Designing a Minibinder Against a Fructobacillus HicB Antitoxin

The target is a HicB family antitoxin from a type II toxin-antitoxin system of Fructobacillus, possibly just one domain of the protein.

Target sequence: MKYMYYATLYPDCDCIGVNFHDFPNVNTLGKDKIEATKMAKDALKGYLLAAEDNRIQLPERTNATDIQTKNGESLLAVVADTSLVLANKKKAVKPSNCCLL

Starting binder, 90 residues: FSVEETRRGDGITFAILDKNGRPVAYAYVNRDTLNFNIFLEPYVKSREEKAAIVERAIELLSPIIEASGDEYKIRRAYRILRRIRRNILQ

Backbone model:
Amino acid sequence: MKYMYYATLYPDCDCIGVNFHDFPNVNTLGKDKIEATKMAKDALKGYLLAAEDNRIQLPERTNATDIQTKNGESLLAVVADTSLVLANKKKAVKPSNCCLL
Amino acid sequence: FSVEETRRGDGITFAILDKNGRPVAYAYVNRDTLNFNIFLEPYVKSREEKAAIVERAIELLSPIIEASGDEYKIRRAYRILRRIRRNILQ
């Protein structure tokens, strides 16, 4: 399935940070805009694959004109296509905090 | 927490489940880029529960990050982890 959402690329010390207006918890970074763009595409695709596999509802894309950016920030249209990847599910049960005593 | 794993290409998603089998979070990693994320279900409100879930997600993700053997990607991944953890727990 094909999706498009906007990422904001912002300067962050010695790197370029990435966040998504429509996915506040999707964050990544790169050393420059080229790497940050690649990481943004991968981060969005990863989230969307997880959402499809687990039936997570997706927000409607916020239009670029409704996304505010500060000086030094760039808005990037990020396209992801989940149809090219087949799922392979495995169950792994790992009790990590089970108190037996 | 129990865990269900799904693989799609280089991507691995862990569904983190409570004792009743209900999803509380998802942890994603790309084995090639070492990009990752942690997504909590909206109904998870307690800071204590959020912290426990994040620590479980880190347990799942860290071996994958370390196994890459690429020092640059590993350092970048831990910088990303710090930002995600901070955003979840603030």
């Amino acid at each position: 399935m094909k999706y498009m959402y906007y990422a904001t690329l912002y300067p962050d010390c010695d790197c370029i940070g990435v966040n998504f207006h429509d996915f506040p918890n999707v964050n990544t970074l790169g050393k420059d805009k080229i790497e940050a763009t690649k990481m943004a595409k991968d981060a969005l695709k990863g989230y969307l694959l997880a959402a499809e596999d687990n039936r997570i509802q997706l927000p409607e894309r916020t239009n670029a004109t409704d996304i505010q950016t500060k000086n030094g920030e760039s808005l990037l249209a990020v396209v992801a296509d989940t149809s090219l990847v087949l799922a392979n599910k495995k169950k792994a049960v790992k009790p990590s905090n089970c108190c037996l005593l | 927490f129990s865990v269900e794993e799904t693989r799609r290409g280089d991507g691995i998603t862990f569904a983190i489940l409570d004792k009743n089998g209900r999803p509380v979070a998802y942890a994603y990693v790309n084995r090639d880029t070492l990009n990752f994320n942690i997504f909590l279900e909206p109904y998870v409100k307690s800071r204590e529960e959020k912290a426990a879930i994040v620590e479980r997600a880190i347990e799942l993700l860290s071996p994958i990050i370390e196994a890459s053997g690429d020092e640059y990607k590993i350092r970048r991944a831990y910088r990303i982890l710090r930002r995600i953890r901070r955003n979840i727990l603030q």

The site includes a helical face running from target E35 to N54, a neighboring patch around target D12, D14, T28 and L29, and a segment near target K90 that pairs with the binder's first strand. Every binding outcome here comes from calculations on predicted structures, and nothing is measured. All mutations are in the binder, and each variant is compared with the working design, the best one so far.

1. Flagging N37F with F39D: predicted to bind more tightly than the starting design. Both sit on strand 4. N37 only grazes target N25 to N27, whereas F37 rests against target Y47 and A50. D39 keeps the old contact with target Y47 and adds a hydrogen bond to it. The pair plausibly suits both the ring and the hydroxyl of that tyrosine, though neither mutation can be credited separately. Both are carried forward.

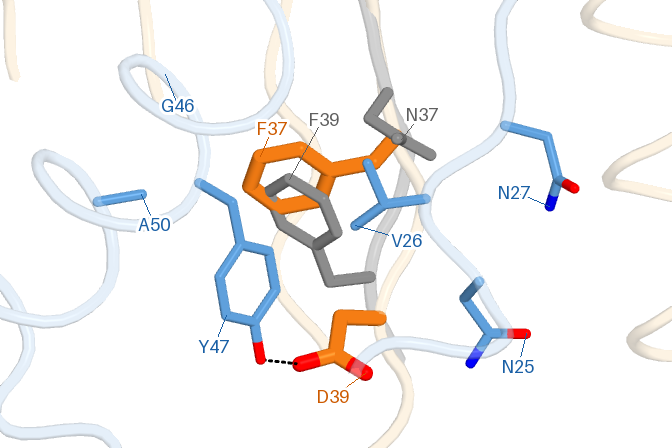
N37F and F39D near target N25, Y47 and A50, with old side chains gray, new ones orange and target residues blue. Each close-up shows one of several predicted models, with close polar atoms joined by dashes; the discussion ignores those that don't recur across predictions.

2. If T13V and E59S are made, predicted binding is compromised. On strand 2, valine touches target A50 just as threonine does, while position 59, on helix 1, has no lasting target contact either way. Elsewhere, binder Y28 gains a hydrogen bond to target D42, but binder R8 and T33 lose packing against target D53 and D42, respectively. Those losses may be the cost, and the pair is dropped.

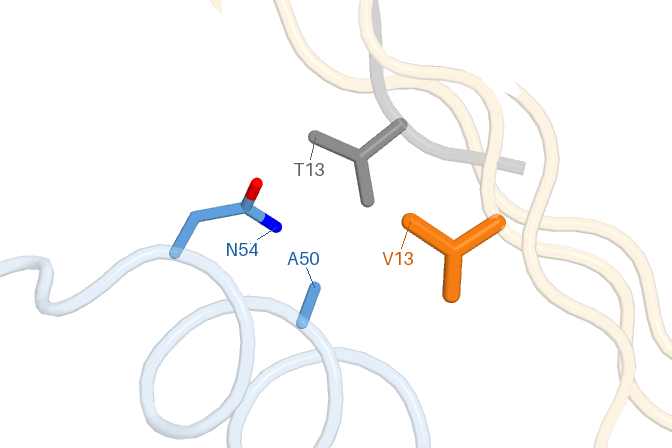
T13V beside target A50 and N54.

3. Note on R8H with G9E: modelled binding goes down. R8, on strand 1, forms a salt bridge with target D53 and lies against target V85. Histidine instead hydrogen-bonds to D53 and touches target L49. In the next loop, E9 only brushes the target. The binder shifts, and its T13 gains a hydrogen bond to target D53. Losing either the charge pair or the flexible glycine could explain the result. Neither mutation is kept.

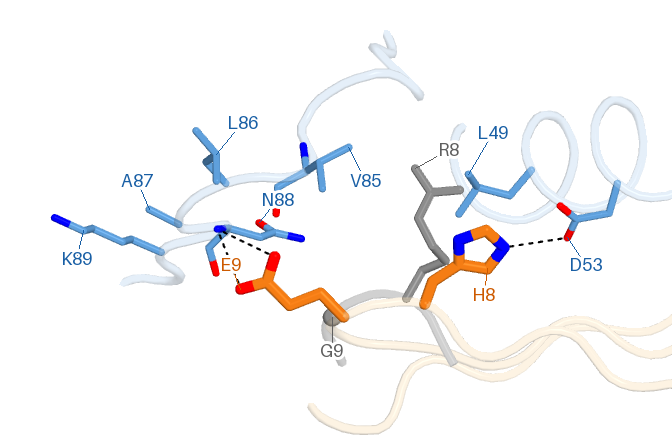
R8H and G9E with target L49, D53 and V85 to K89.

4. The variant with D39Y and R83N is predicted to behave much like the working design. Y39 trades the hydrogen bond to target Y47 for added packing against target I56. On helix 2, N83 gives up the salt bridge to target D12, but binder R79 picks one up. Such compensation may explain the even result. The working design stays as it is.

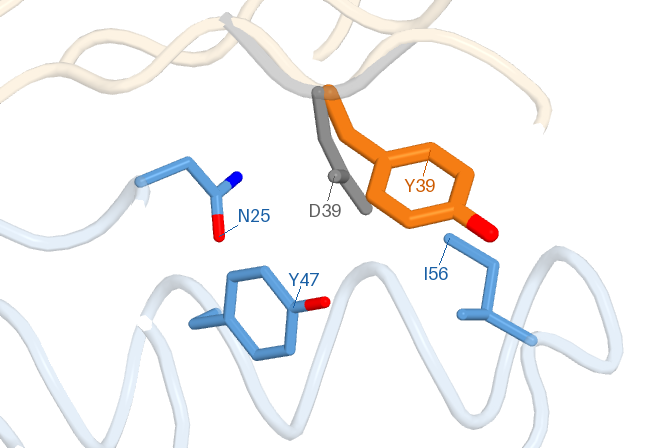
D39Y near target N25, Y47 and I56, with the old binder laid onto the new pose.

5. For variant Y26I, expected affinity is similar to that of the working design. The strand 3 tyrosine lies against target N54 and I56, while the smaller isoleucine reaches only N54. The I56 contact therefore seems dispensable here. Y26 is retained.

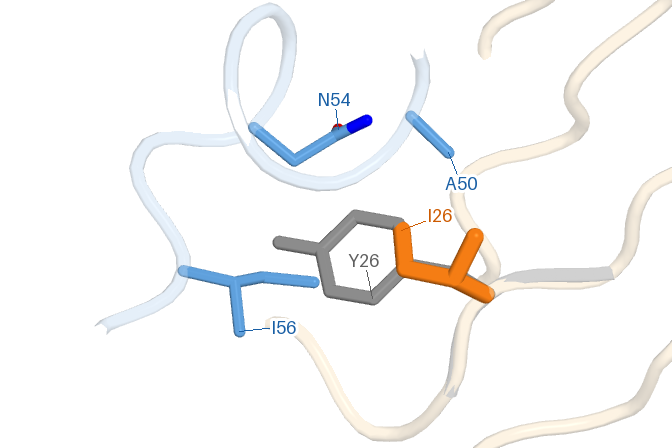
Y26I near target A50, N54 and I56, with the old binder superposed on the new pose.

6. For T13V with D39N, the computed call is worse. V13 still meets target A50, and N39 keeps both the packing and the hydrogen bond with target Y47, so the contacts do not explain the drop. T13V also appears in variant 2, suggesting that the threonine hydroxyl is useful, but it is not isolated in either case. The pair is set aside.

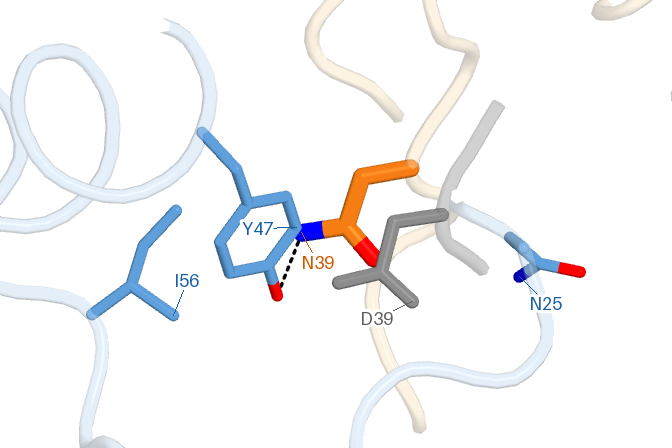
D39N beside target N25, Y47 and I56.

7. Flagging F37Y with R76I: predicted to bind far more loosely than the working design. Y37 stays on target Y47 and hydrogen-bonds to the backbone of target G46, but leaves target A50. On helix 2, R76 forms a salt bridge with target E35 and lies across target L29 and M39. Isoleucine keeps only L29, and binder Y72 also loses its packing against E35. Removing a long, charged side chain is a likely cause, although the new hydroxyl may contribute. F37 and R76 stay.

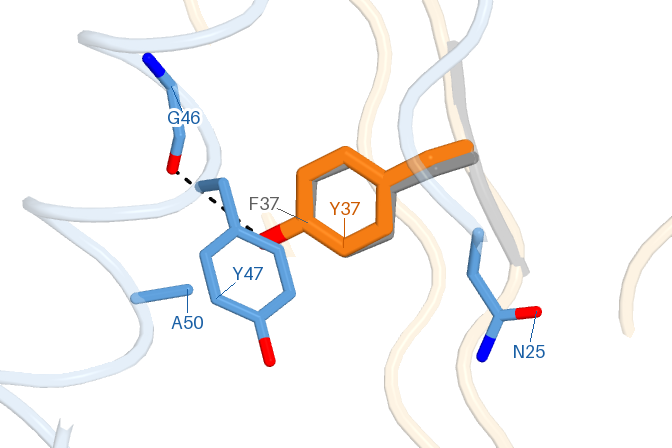
F37Y near target G46, Y47 and A50, with the old binder overlaid on the new pose.

8. With T6H and G9R, binding is expected to be compromised. On strand 1, histidine touches target D53 as threonine does, and R9 merely skims target N88 and K90. No lost contact accounts for the result. As in variant 3, glycine 9 is replaced, so the loop may need its backbone freedom, though each case includes another mutation. The working design is unchanged.

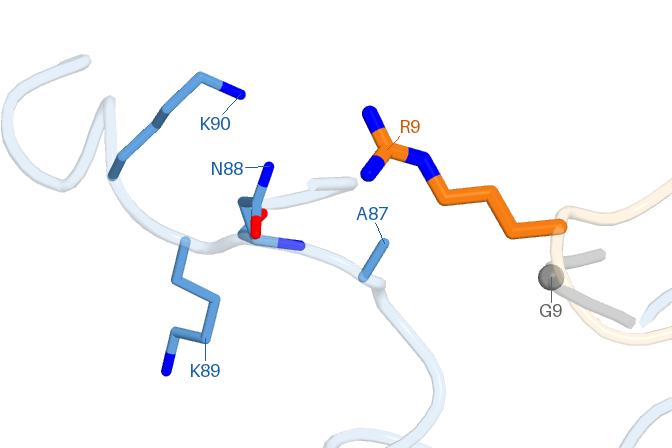
G9R beside target A87 to K90.

9. Note on L40I: predicted binding stays about the same. This strand 4 leucine makes no persistent contact with the target, and isoleucine only grazes target N25. Exchanging similar hydrophobic residues at the margin apparently matters little, and L40 remains.

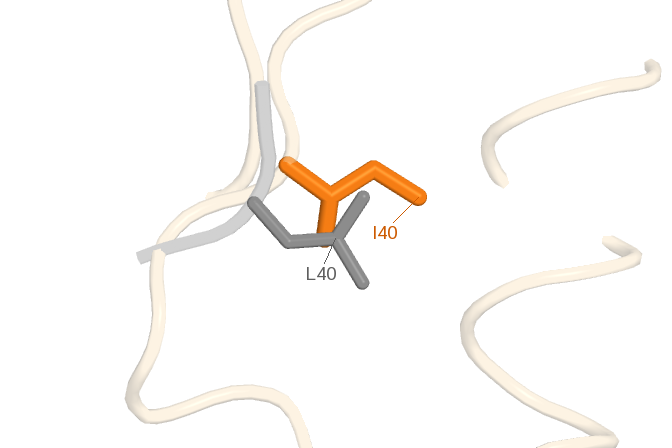
L40I, with no target residue close enough to draw.

10. Variant F36V behaves in the model as an improved binder. Both side chains, on strand 4, scarcely reach target N27, so the contacts offer no explanation. Valine favors strand conformations and might steady the segment carrying binder N35 and F37, but that is an inference. F36V joins the working design.

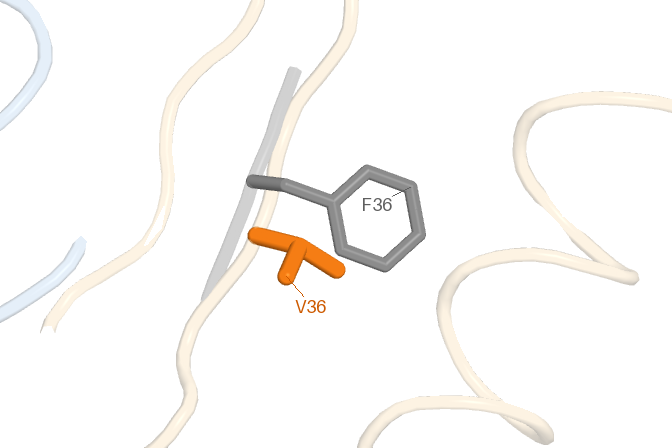
F36V, with no target residue near enough to show.

11. For variant N35Y, predicted affinity is far lower. N35, on strand 4, hydrogen-bonds to target T28, D42 and the backbone of M39. Tyrosine lies against target K38, M39 and D42 but makes none of those bonds. Binder D39 also loses its hydrogen bond to target Y47, and a new salt bridge from binder R8 to target E52 does not compensate. This spot seems to need a compact amide that can both donate and accept hydrogen bonds. N35 stays.

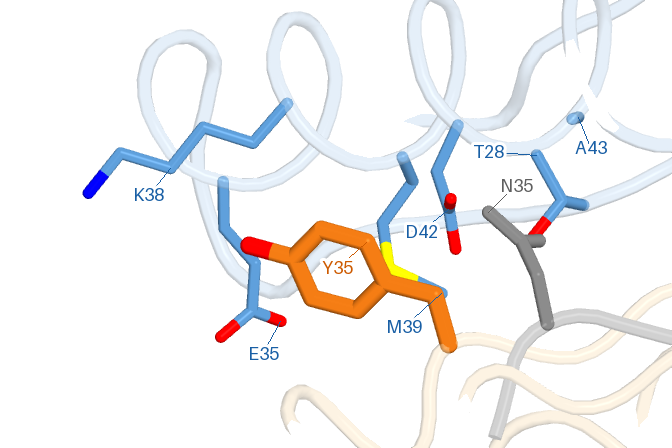
N35Y among target T28, K38, M39, D42 and A43.

12. For N30K with N87R, the predicted call is no real difference. On strand 3, K30 replaces a hydrogen bond to target D42 with a salt bridge. On helix 2, N87 hardly meets target N27, while arginine hydrogen-bonds to the backbone of target P24. These gains may be offset, since binder D32 comes close to the like-charged D42 and binder F37 loses contact with target G46. Neither mutation is adopted.

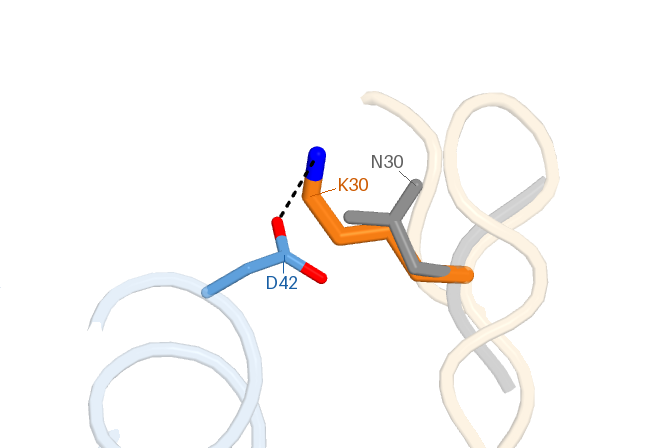
N30K beside target D42.

13. Flagging Y26S with Y72E: expected to bind more loosely than the working design. S26 loses the packing against target N54 and I56. On helix 2, Y72 touches and hydrogen-bonds to target E35, whereas glutamate only brushes target K31 and may be repelled by E35. The binder shifts, losing the contacts of its T13 with target A50 and its T33 with target D42. Either mutation could be responsible, and both tyrosines stay.

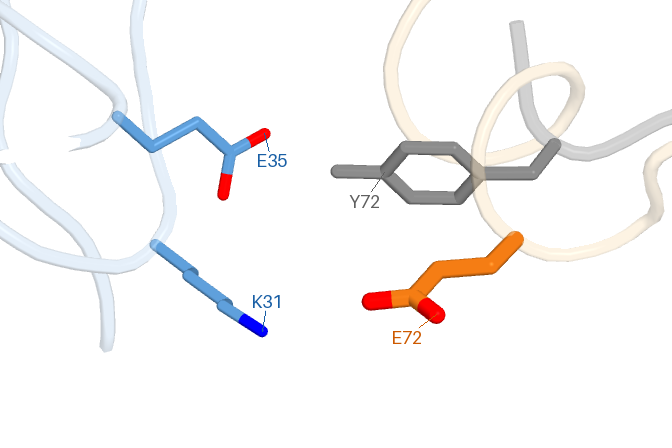
Y72E near target K31 and E35.

14. If Y28N and I84S are made, modelled binding is improved. On strand 3, Y28 rests on target G46, which asparagine only grazes. On helix 2, serine turns a marginal contact with target N27 into a hydrogen bond. Farther away, binder F1 gains a backbone hydrogen bond with target S96, and binder R8 gains a salt bridge to target E52 and a hydrogen bond to the backbone of target T82. Binder N30 and F37 lose some packing. The smaller polar residues may let the binder settle more favorably, though their shares cannot be separated. Both are carried forward.

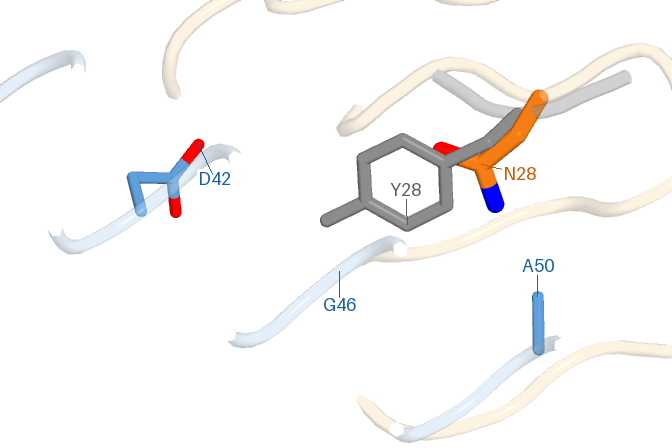
Y28N near target D42, G46 and A50.

15. Note on I38L: computed binding stays put. Either residue at this strand 4 position only skims target N25. Binder R8 loses its hydrogen bond to the backbone of target T82, which suggests that this bond counts for little. I38 is retained.

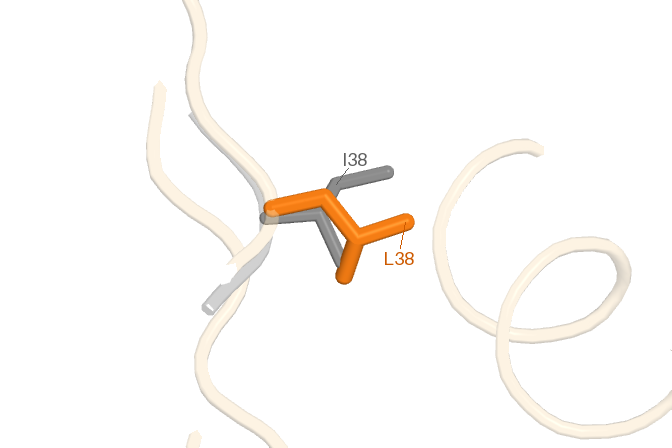
I38L, with no target residue within drawing range.

16. Variant R79E is predicted to behave about like the working design. On helix 2, R79 forms a salt bridge with target D14 and touches target C15 and L29. Glutamate keeps only L29, and binder I80 loses contact with target N27. Since even a charge reversal is tolerated, this salt bridge probably adds little, perhaps because water competes for it. R79 stays.

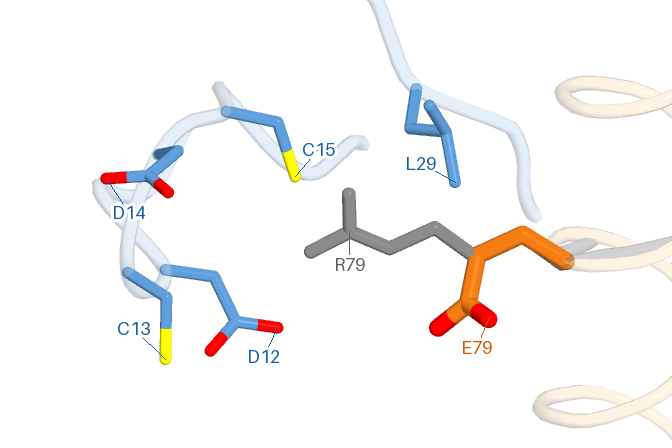
R79E near target D12, D14, C15 and L29.

17. For variant F1Y, expected affinity is similar. At the binder's N-terminus, the backbone hydrogen bond with target S96 fades to a glancing contact, and binder E4 loses its salt bridge to target K90. Chain ends are often mobile, which may make these contacts cheap to lose. The mutation is not kept.

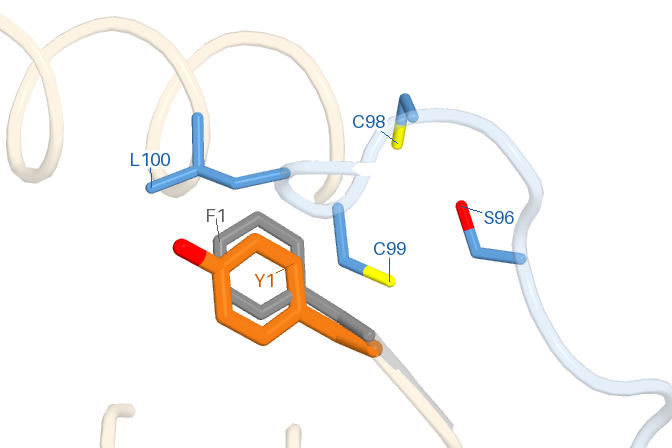
F1Y beside target S96 and C98 to L100.

The best design overall is variant 14, which carries Y28N, F36V, N37F, F39D and I84S. It is predicted to bind far better than the start, and its interface is modelled with confidence.

Final sequence: FSVEETRRGDGITFAILDKNGRPVAYANVNRDTLNVFIDLEPYVKSREEKAAIVERAIELLSPIIEASGDEYKIRRAYRILRRSRRNILQ

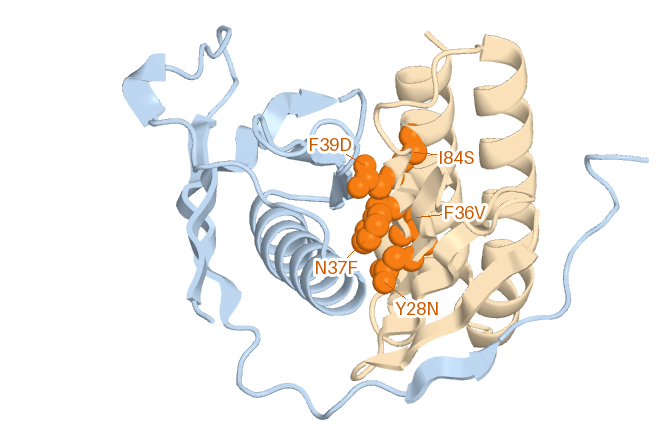
The final complex, with the target pale blue, the binder pale orange and side chains that differ from the start as orange spheres.

The predictions favor a binder whose strand 4 matches the target's helical face. That means a compact amide at binder position 35 for target T28, M39 and D42, valine at 36, and phenylalanine at 37 together with aspartate at 39 around target Y47. Small polar residues at binder positions 28 and 84 are favored as a pair. Around this center, strand 1 pairs with the backbone of target K89 to V93, binder R8 meets the acidic target E52 and D53, and binder Y72 and R76 engage target E35.

The clearest thing to avoid is a bulky ring at binder position 35. Paired mutations also caution, less directly, against replacing binder R8, G9, T13 or R76, adding a hydroxyl to F37, or combining a small residue at 26 with an acid at 72. Conservative changes at binder positions 1, 38 and 40, and even charge reversal at 79, leave predicted binding about the same.